# A helical minibinder against a Streptomyces DUF4253 protein

The surface to be covered, on a DUF4253 domain-containing protein from Streptomyces, is a set of strands bearing aromatic and charged side chains, bordered by loops and a short helix. A 92-residue minibinder lies across it, mainly using its third and fourth helices.

Target: MGSSRAYPVYRTDDLAEAYRRARLLCGRMRPLEPEMWLCARTESVAEARGMAALLPAGMFDPSDYWAAADTWYLGAELPRDDRELAAALPLTVDAYAAPGPVEQAFLRALRGGAATMLWRGAWPDVPGIPSSSADPTNQRVELDLNEAHPDGRHTVYVHFVTADDAGAAHLAAFVGGTVLGPVQVGR

Starting binder: SLKEEALEKMAQAAEALKEVINASDKDYSKEMEFVLMLEVQIEEATKKMPTKLILKLIPQLFSVMRPFYDDSDVFDLHAQLHHILVEMVAQQ

In silico complex, binder last:
């Protein structure tokens, strides 16, 4: 029901550290959904096949084109011919998966390309919980790998239903970071 | 049925997209035109529920949904439709 309010709370060029801090924040959330969302840009045949092996139900579509998408594949159905697959690149894959087992495999399958990992949950309630607490929630942890900051740096975002500067500062301190920029609508 | 569920969720996604586009101060007129065209095809598909057409429409709808994944209704419908798509392909 509308866009979240996102704060960048940790940034590093160390992918393992970025992931560890994102998982620490996930530990502060009450889970709402059994699945996380994974998204990656693949730019080579090897990258696309590696992601497809990991994500056979992942959906691959053209990265730089949204309208009238005539070409799409499930991972299990990528073209067997390398030339045909190469002609379709870059492809973006996205998939839903249970948190945990897939996460490290996804990170290992990345070859420096842009990617996102997204976990939804509920931040711990504080006094003054809105009477509309049944409203849809946009609360989540997002790990943005190279995509938003193209210089090999990874950013962890925390998302709230409404802007919460104090909550963002608290979560940032929890992971040894700081609020790195102004609140963003969605992302 | 699975086809009926797919068509129902696609119609819901088209409505969610129109709401997000209409609430935005950005110019999404190309996206709106595409959503309206898809609604016509979704309605046509409800008549005979042809599997081949439904399997084409879902990814087309996804392409216009992607810029709006920050909206929770759009994101939830994308997740539901993604699982339906995988199941429909498996049944083929």
């Amino acid at each position: 029901m509308g866009s979240s309010r996102a704060y960048p709370v940790y940034r590093t060029d160390d992918l393992a550290e970025a992931y560890r801090r994102a998982r620490l924040l996930c530990g502060r959330m009450r889970p709402l959904e059994p699945e996380m969302w994974l998204c990656a840009r693949t730019e080579s045949v090897a990258e696309a096949r590696g992601m497809a092996a990991l994500l056979p139900a992942g959906m691959f579509d053209p990265s730089d084109y949204w309208a009238a998408a005539d070409t799409w594949y499930l991972g299990a159905e990528l073209p067997r011919d390398d030339r045909e697959l190469a002609a379709a690149l870059p492809l973006t894959v996205d998939a839903y998966a249970a948190p945990g087992p897939v996460e490290q495999a996804f990170l290992r399958a990345l070859r420096g390309g842009a990617a996102t990992m997204l976990w939804r949950g509920a931040w711990p309630d504080v006094p003054g919980i809105p009477s509309s607490s049944a409203d849809p929630t946009n609360q989540r942890v997002e790990l943005d790998l190279n995509e938003a900051h193209p210089d090999g740096r990874h950013t962890v975002y925390v998302h709230f239903v409404t802007a919460d500067d104090a909550g963002a500062a608290h979560l940032a301190a929890f992971v040894g970071g700081t609020v790195l920029g102004p609140v963003q609508v969605g992302r | 049925s699975l086809k009926e569920e797919a068509l129902e969720k696609m119609a819901q996604a088209a409505e969610a997209l129109k709401e997000v586009i209409n609430a935005s101060d950005k110019d999404y007129s190309k996206e709106m035109e595409f959503v309206l065209m898809l609604e016509v095809q979704i309605e046509e598909a409800t008549k005979k529920m042809p599997t081949k057409l439904i399997l084409k429409l879902i990814p087309q709808l996804f392409s216009v949904m992607r810029p709006f994944y920050d909206d929770s209704d759009v994101f939830d419908l994308h997740a539901q439709l993604h699982h339906i798509l995988v199941e429909m392909v498996a049944q083929q």

All structures here are predicted, and each substitution's effect is inferred from the computed interface rather than measured. Each variant is made from, and compared with, the best design so far, called the template.

## Helix 4 and its neighbours

Problem: Binder L85 rests against target W72. What does L85K do?

Solution: The modelled interface deteriorates sharply. Lysine touches target M59 instead, probably leaving a charge where a hydrophobic side chain fits better.

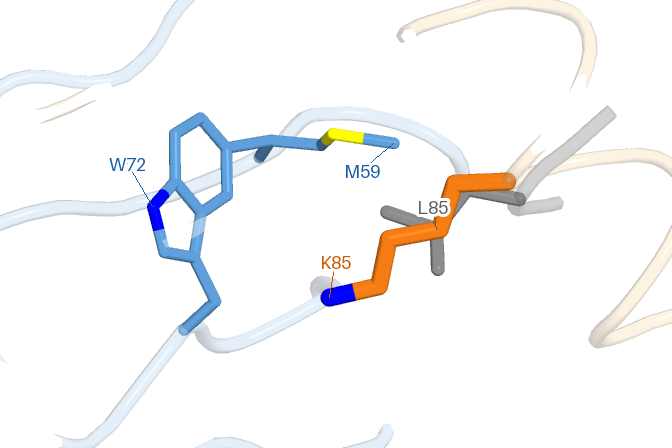
L85K near target M59 and W72, with the old side chain gray, the new one orange and target residues blue. Each close-up shows one of several predicted models, with close polar atoms joined by dashes; the text goes by what most predictions agree on, which may be fewer bonds.

Problem: Binder V64 touches target W66, while H78 hydrogen-bonds to target Y96. How does V64I/H78I fare?

Solution: The modelled interface deteriorates greatly. I64 only grazes target Y65, and I78 still meets Y96 but cannot hydrogen-bond. That lost bond is a plausible cause, though the substitutions are not separated.

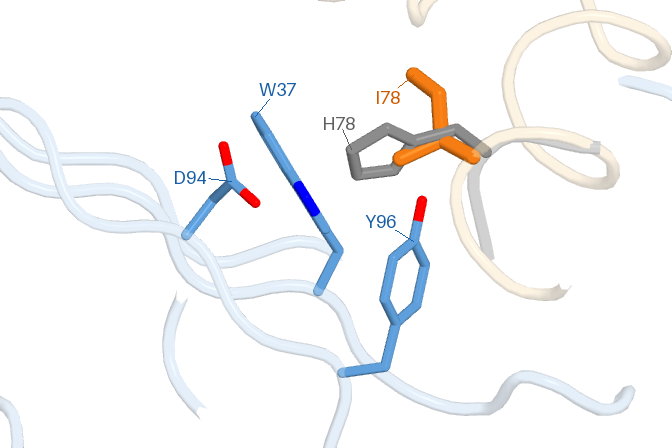
H78I beside target W37, D94 and Y96.

Problem: Binder D71 hydrogen-bonds to the backbone of target G2, and F75 contacts target W37, Y96 and R120. What follows from D71A/F75L?

Solution: The modelled interface holds steady. A71 loses the bond and L75 settles against target L118, which may offset the lost ring contacts.

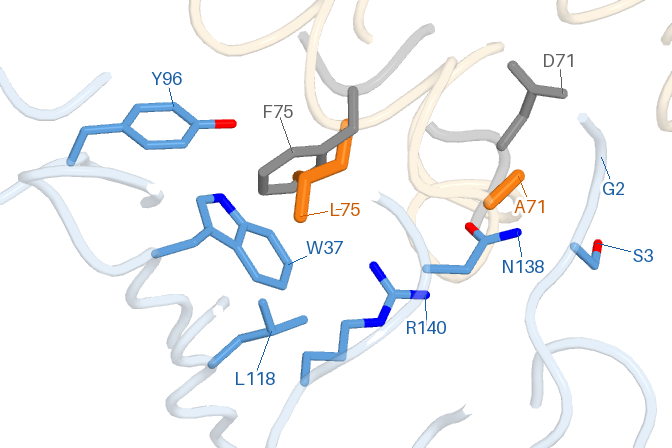
D71A/F75L with target G2, W37, Y96 and L118.

Problem: Binder R66 forms a salt bridge with target D94, while H82 touches target Y96 and bonds to the A57 backbone. What about R66Q/H82V?

Solution: The modelled interface deteriorates severely, and the binder can no longer be placed reliably. Glutamine lacks the charge and valine the hydrogen-bonding group, so either loss could be responsible.

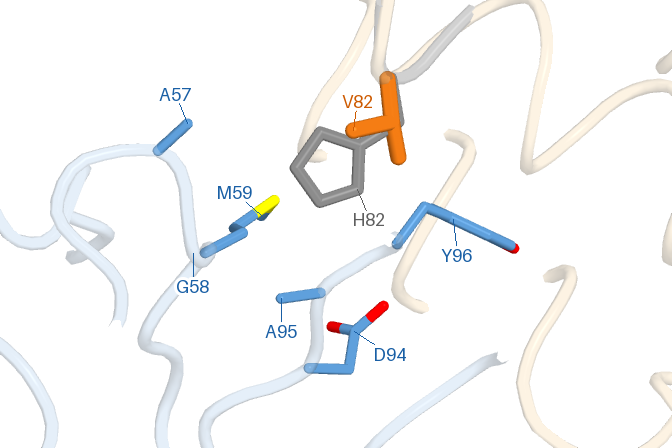
H82V, laid onto the template's pose, near target A57, G58 and Y96.

## Around the loop between helices 3 and 4

Problem: Binder Y69 lies on target W37, and S72 brushes target M1, G2, T137 and N138. What happens with Y69M/S72D?

Solution: The modelled interface improves, and this variant becomes the template. M69 keeps the W37 contact, and its backbone bonds to target R140. D72 forms salt bridges with target R120 and R140 and hydrogen bonds with N138. The charge pairing, methionine's flexibility or both may help.

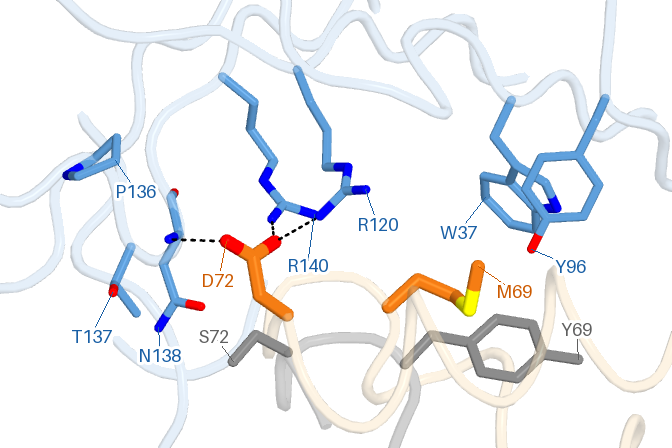
Y69M/S72D among target W37, R120, N138 and R140.

Problem: Binder D71 touches target M1 and G2, bonding to the latter's backbone. Does D71N matter?

Solution: Little changes in the modelled interface. Asparagine bonds to the backbone of both residues, suggesting that the charge is dispensable.

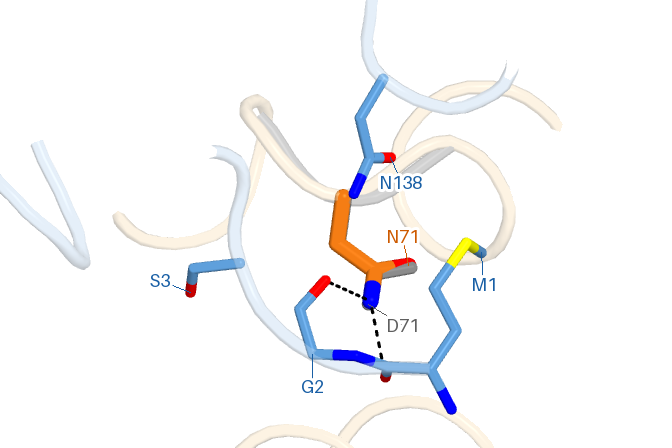
D71N beside target M1 and G2.

Problem: Binder D76 pairs with target R120, and H78 bonds to target Y96. Where does D76P/H78Y lead?

Solution: The modelled interface deteriorates markedly. Y78 bonds to target D94 instead, and P76 makes no stable contact. Proline removes a salt bridge and may distort helix 4, although the larger tyrosine could share the blame.

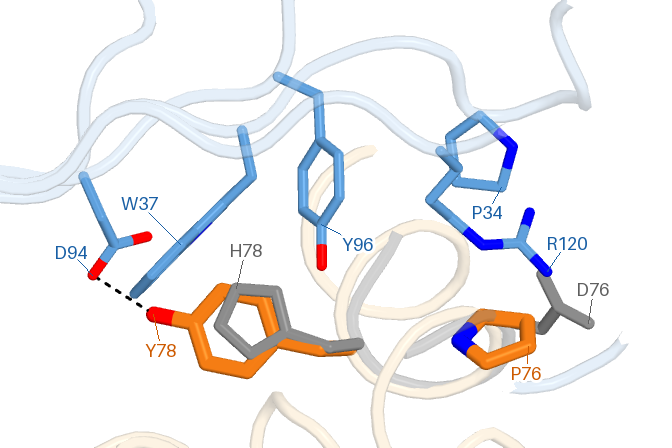
D76P/H78Y with target D94, Y96 and R120.

Problem: Binder P59 sits against target M59 and W72, and M69 against target W37. How does P59Y/M69F compare?

Solution: Here the modelled interface deteriorates. Both new rings keep the same partners, so their contacts offer little explanation. Added bulk may shift helix 3, since binder L55 loses its backbone bond to target W72.

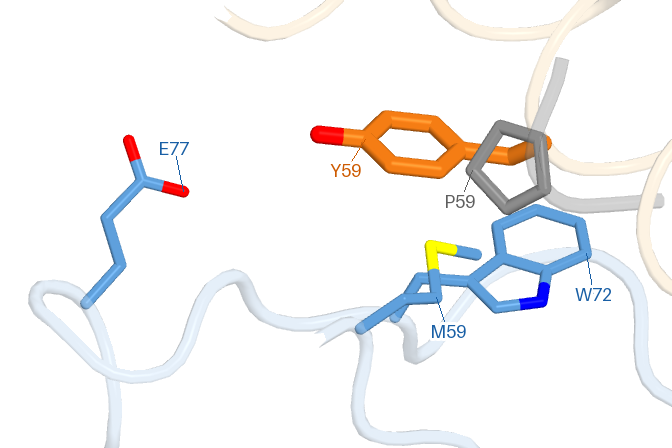
P59Y near target M59, W72 and E77.

Problem: Binder P67 has no stable partner, while F75 touches target W37, Y96, L118 and R120. What does P67K/F75Y bring?

Solution: The modelled interface improves, and both substitutions enter the template. K67 only skims the target, Y75 keeps most of the ring contacts, and binder H78 gains a bond to target D94. Removing a helical proline might help, as might adding the hydroxyl.

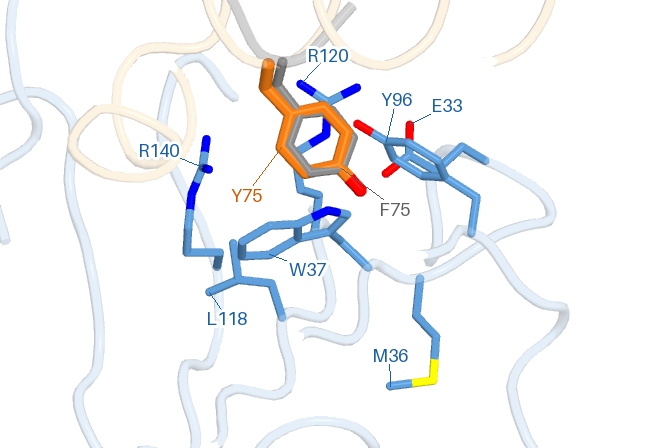
F75Y among target W37, Y96, L118 and R120.

## The rim of the interface

Problem: Binder V64 now just grazes target Y65. What is the effect of V64A?

Solution: The modelled interface is essentially unchanged. Alanine makes the same glancing contact, so valine's extra carbons seem to add little.

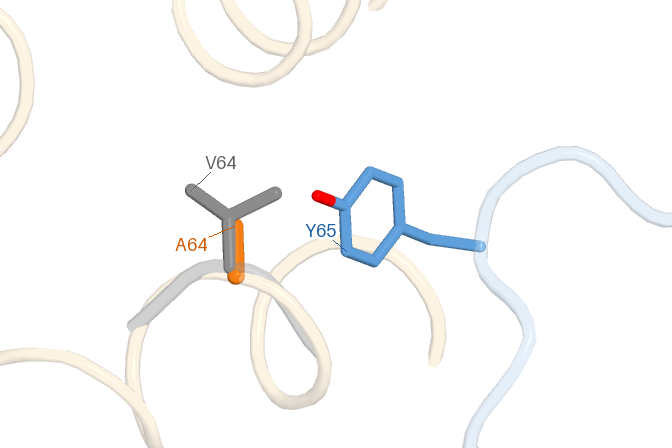
V64A beside target Y65.

Problem: Binder E19, on helix 1, scarcely reaches target M1. What about E19M?

Solution: The modelled interface stays level. Methionine is just as marginal, probably because this position lies too far out.

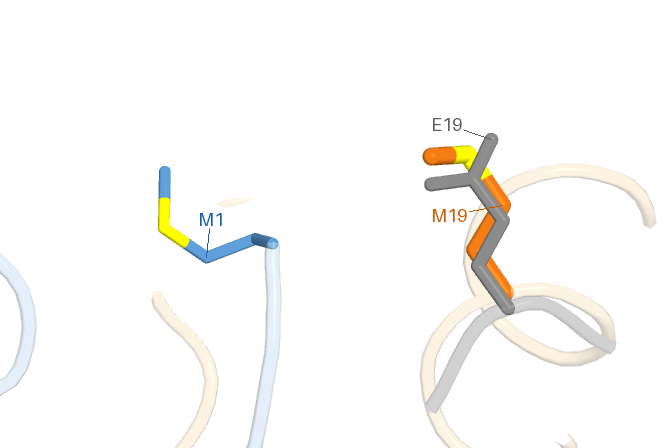
E19M near target M1.

Problem: Binder K30 brushes target W66, and D71 contacts target M1 and G2. How does K30F/D71Q fare?

Solution: No clear change appears in the modelled interface. F30 hardly engages W66, and Q71 touches M1 without bonding to G2, again suggesting that this bond counts for little.

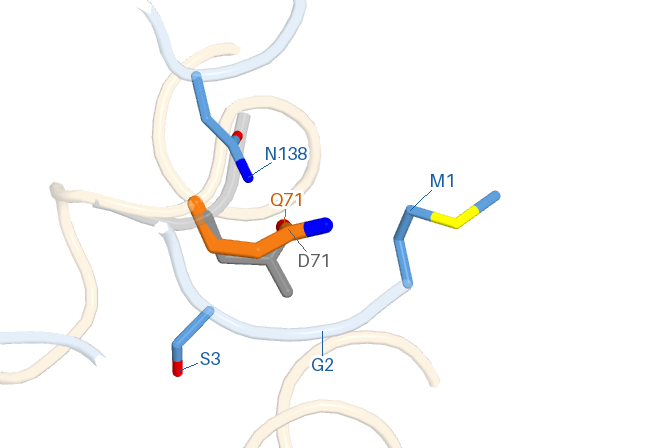
D71Q with target M1, G2 and S3.

## The faces of helices 3 and 4

Problem: Binder F62 leans on target M59. What does F62K do?

Solution: The modelled interface improves, and K62 joins the template. Lysine keeps the M59 contact and adds a salt bridge to target D94. Its hydrocarbon stem and charged tip appear to suit a spot where methionine and aspartate lie close together.

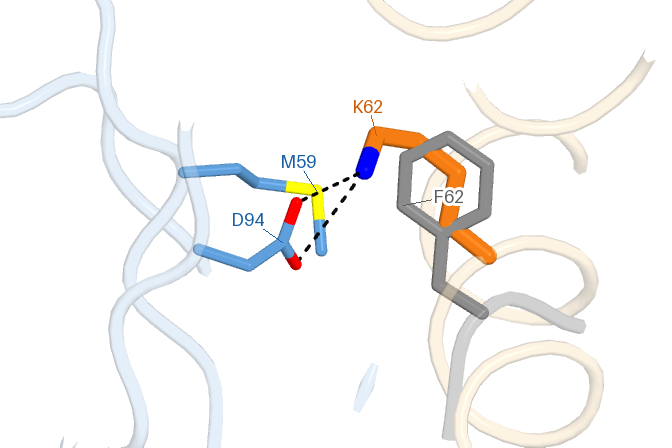
F62K beside target M59 and D94.

Problem: In this template, binder V64 sits more closely against target Y65. What does V64A do now?

Solution: Again the modelled interface holds steady. Alanine also reaches Y65, so a small side chain apparently suffices.

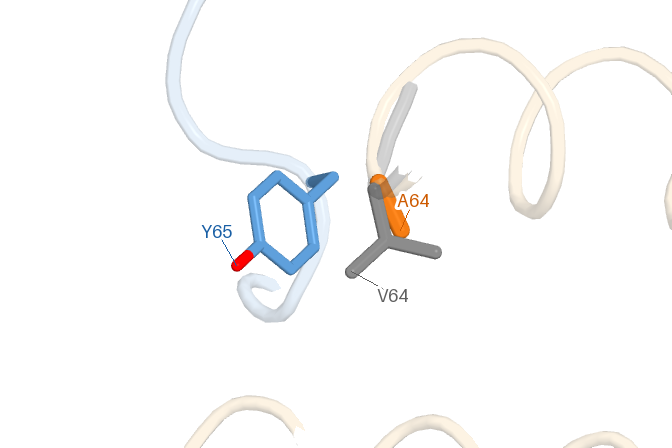
V64A next to target Y65.

Problem: Binder H82 bonds to the backbone of target A57 and touches G58 and Y96, while V89 meets target W72 and L74. What follows from H82R/V89M?

Solution: The modelled interface deteriorates. R82 keeps only the hydrogen bond, M89 keeps only W72, and binder K62 loses its salt bridge. The longer side chains may fit this patch less snugly.

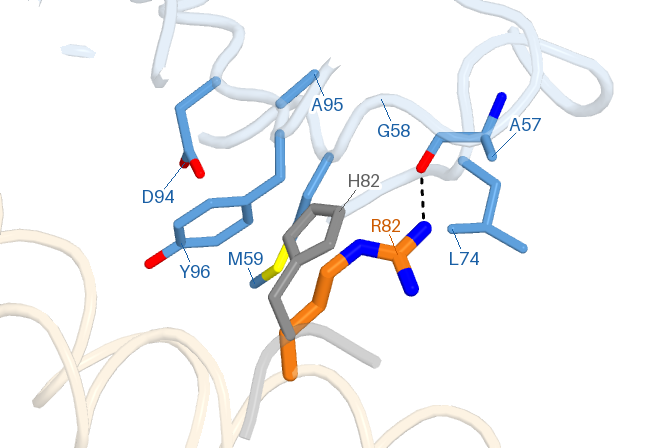
H82R near target A57, G58 and Y96.

Problem: Binder D72 pairs with target R120 and R140 and bonds to N138. What happens on reverting it with D72S?

Solution: The modelled interface is about the same, and the template keeps D72. Serine loses both salt bridges but bonds to target D135, which may compensate. The earlier gain from Y69M/S72D therefore cannot simply be credited to charge.

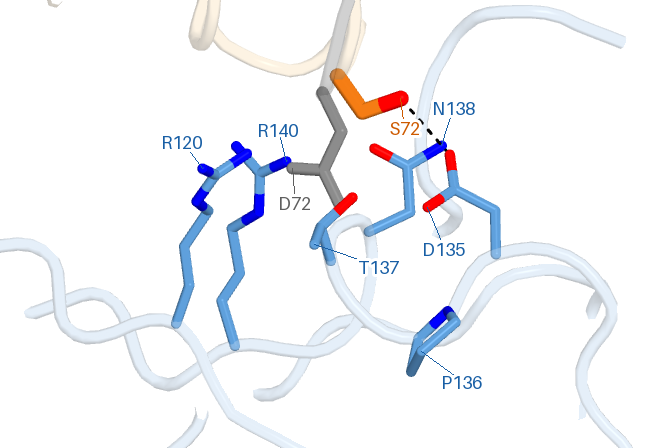
D72S among target R120, D135, N138 and R140.

Problem: Binder A79 rests on target Y96. How does A79K compare?

Solution: The modelled interface neither improves nor deteriorates appreciably. Lysine retains Y96 and forms salt bridges with target E33 and E35, but repulsion from nearby target R120 may cancel the benefit.

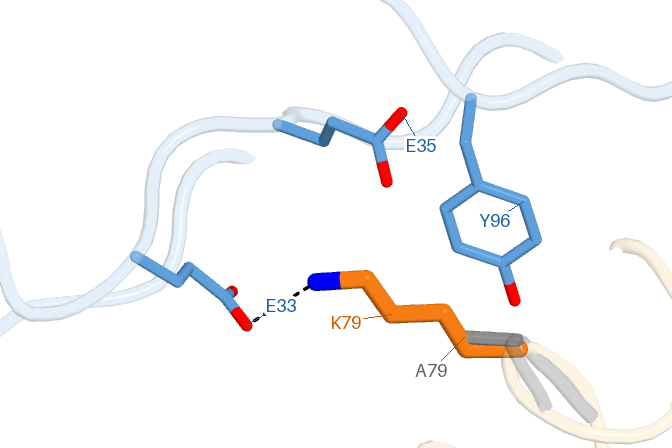
A79K with target E33, E35 and Y96.

## What this target wants

The best design carries F62K/P67K/Y69M/S72D/F75Y, and its modelled interface is confidently predicted and greatly improved over the start.

Final binder: SLKEEALEKMAQAAEALKEVINASDKDYSKEMEFVLMLEVQIEEATKKMPTKLILKLIPQLKSVMRKFMDDDDVYDLHAQLHHILVEMVAQQ

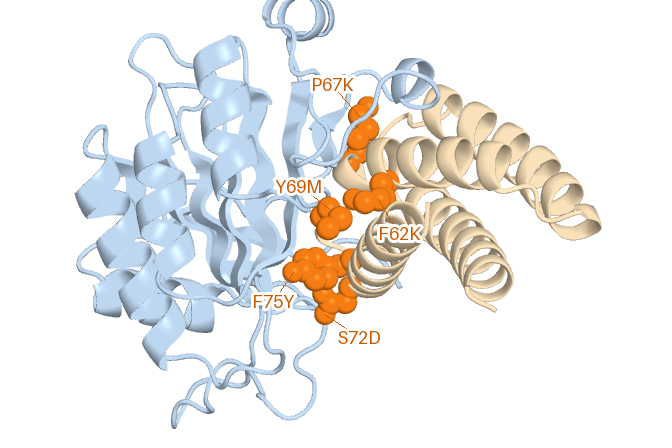
The final complex, with the target pale blue, the binder pale orange and side chains that differ from the start as orange spheres.

The predictions favor a hydrophobic side chain at binder position 85, against target M59 and W72, and lysine at 62, reaching past M59 to target D94. They also favor keeping binder R66 and D76 for their salt bridges, and histidines at 78 and 82 for packing and hydrogen bonding around target Y96, though this evidence comes from paired substitutions. With the same caveat, binder M69 and Y75 suit the area around target W37.

Binder positions 19, 30, 64, 71, 72 and 79 tolerate the alternatives tried, and extra salt bridges do not always improve the prediction. The clearest thing to avoid is lysine at 85. The paired variants also caution against proline within helix 4 and added bulk at binder positions 59, 69, 82 and 89.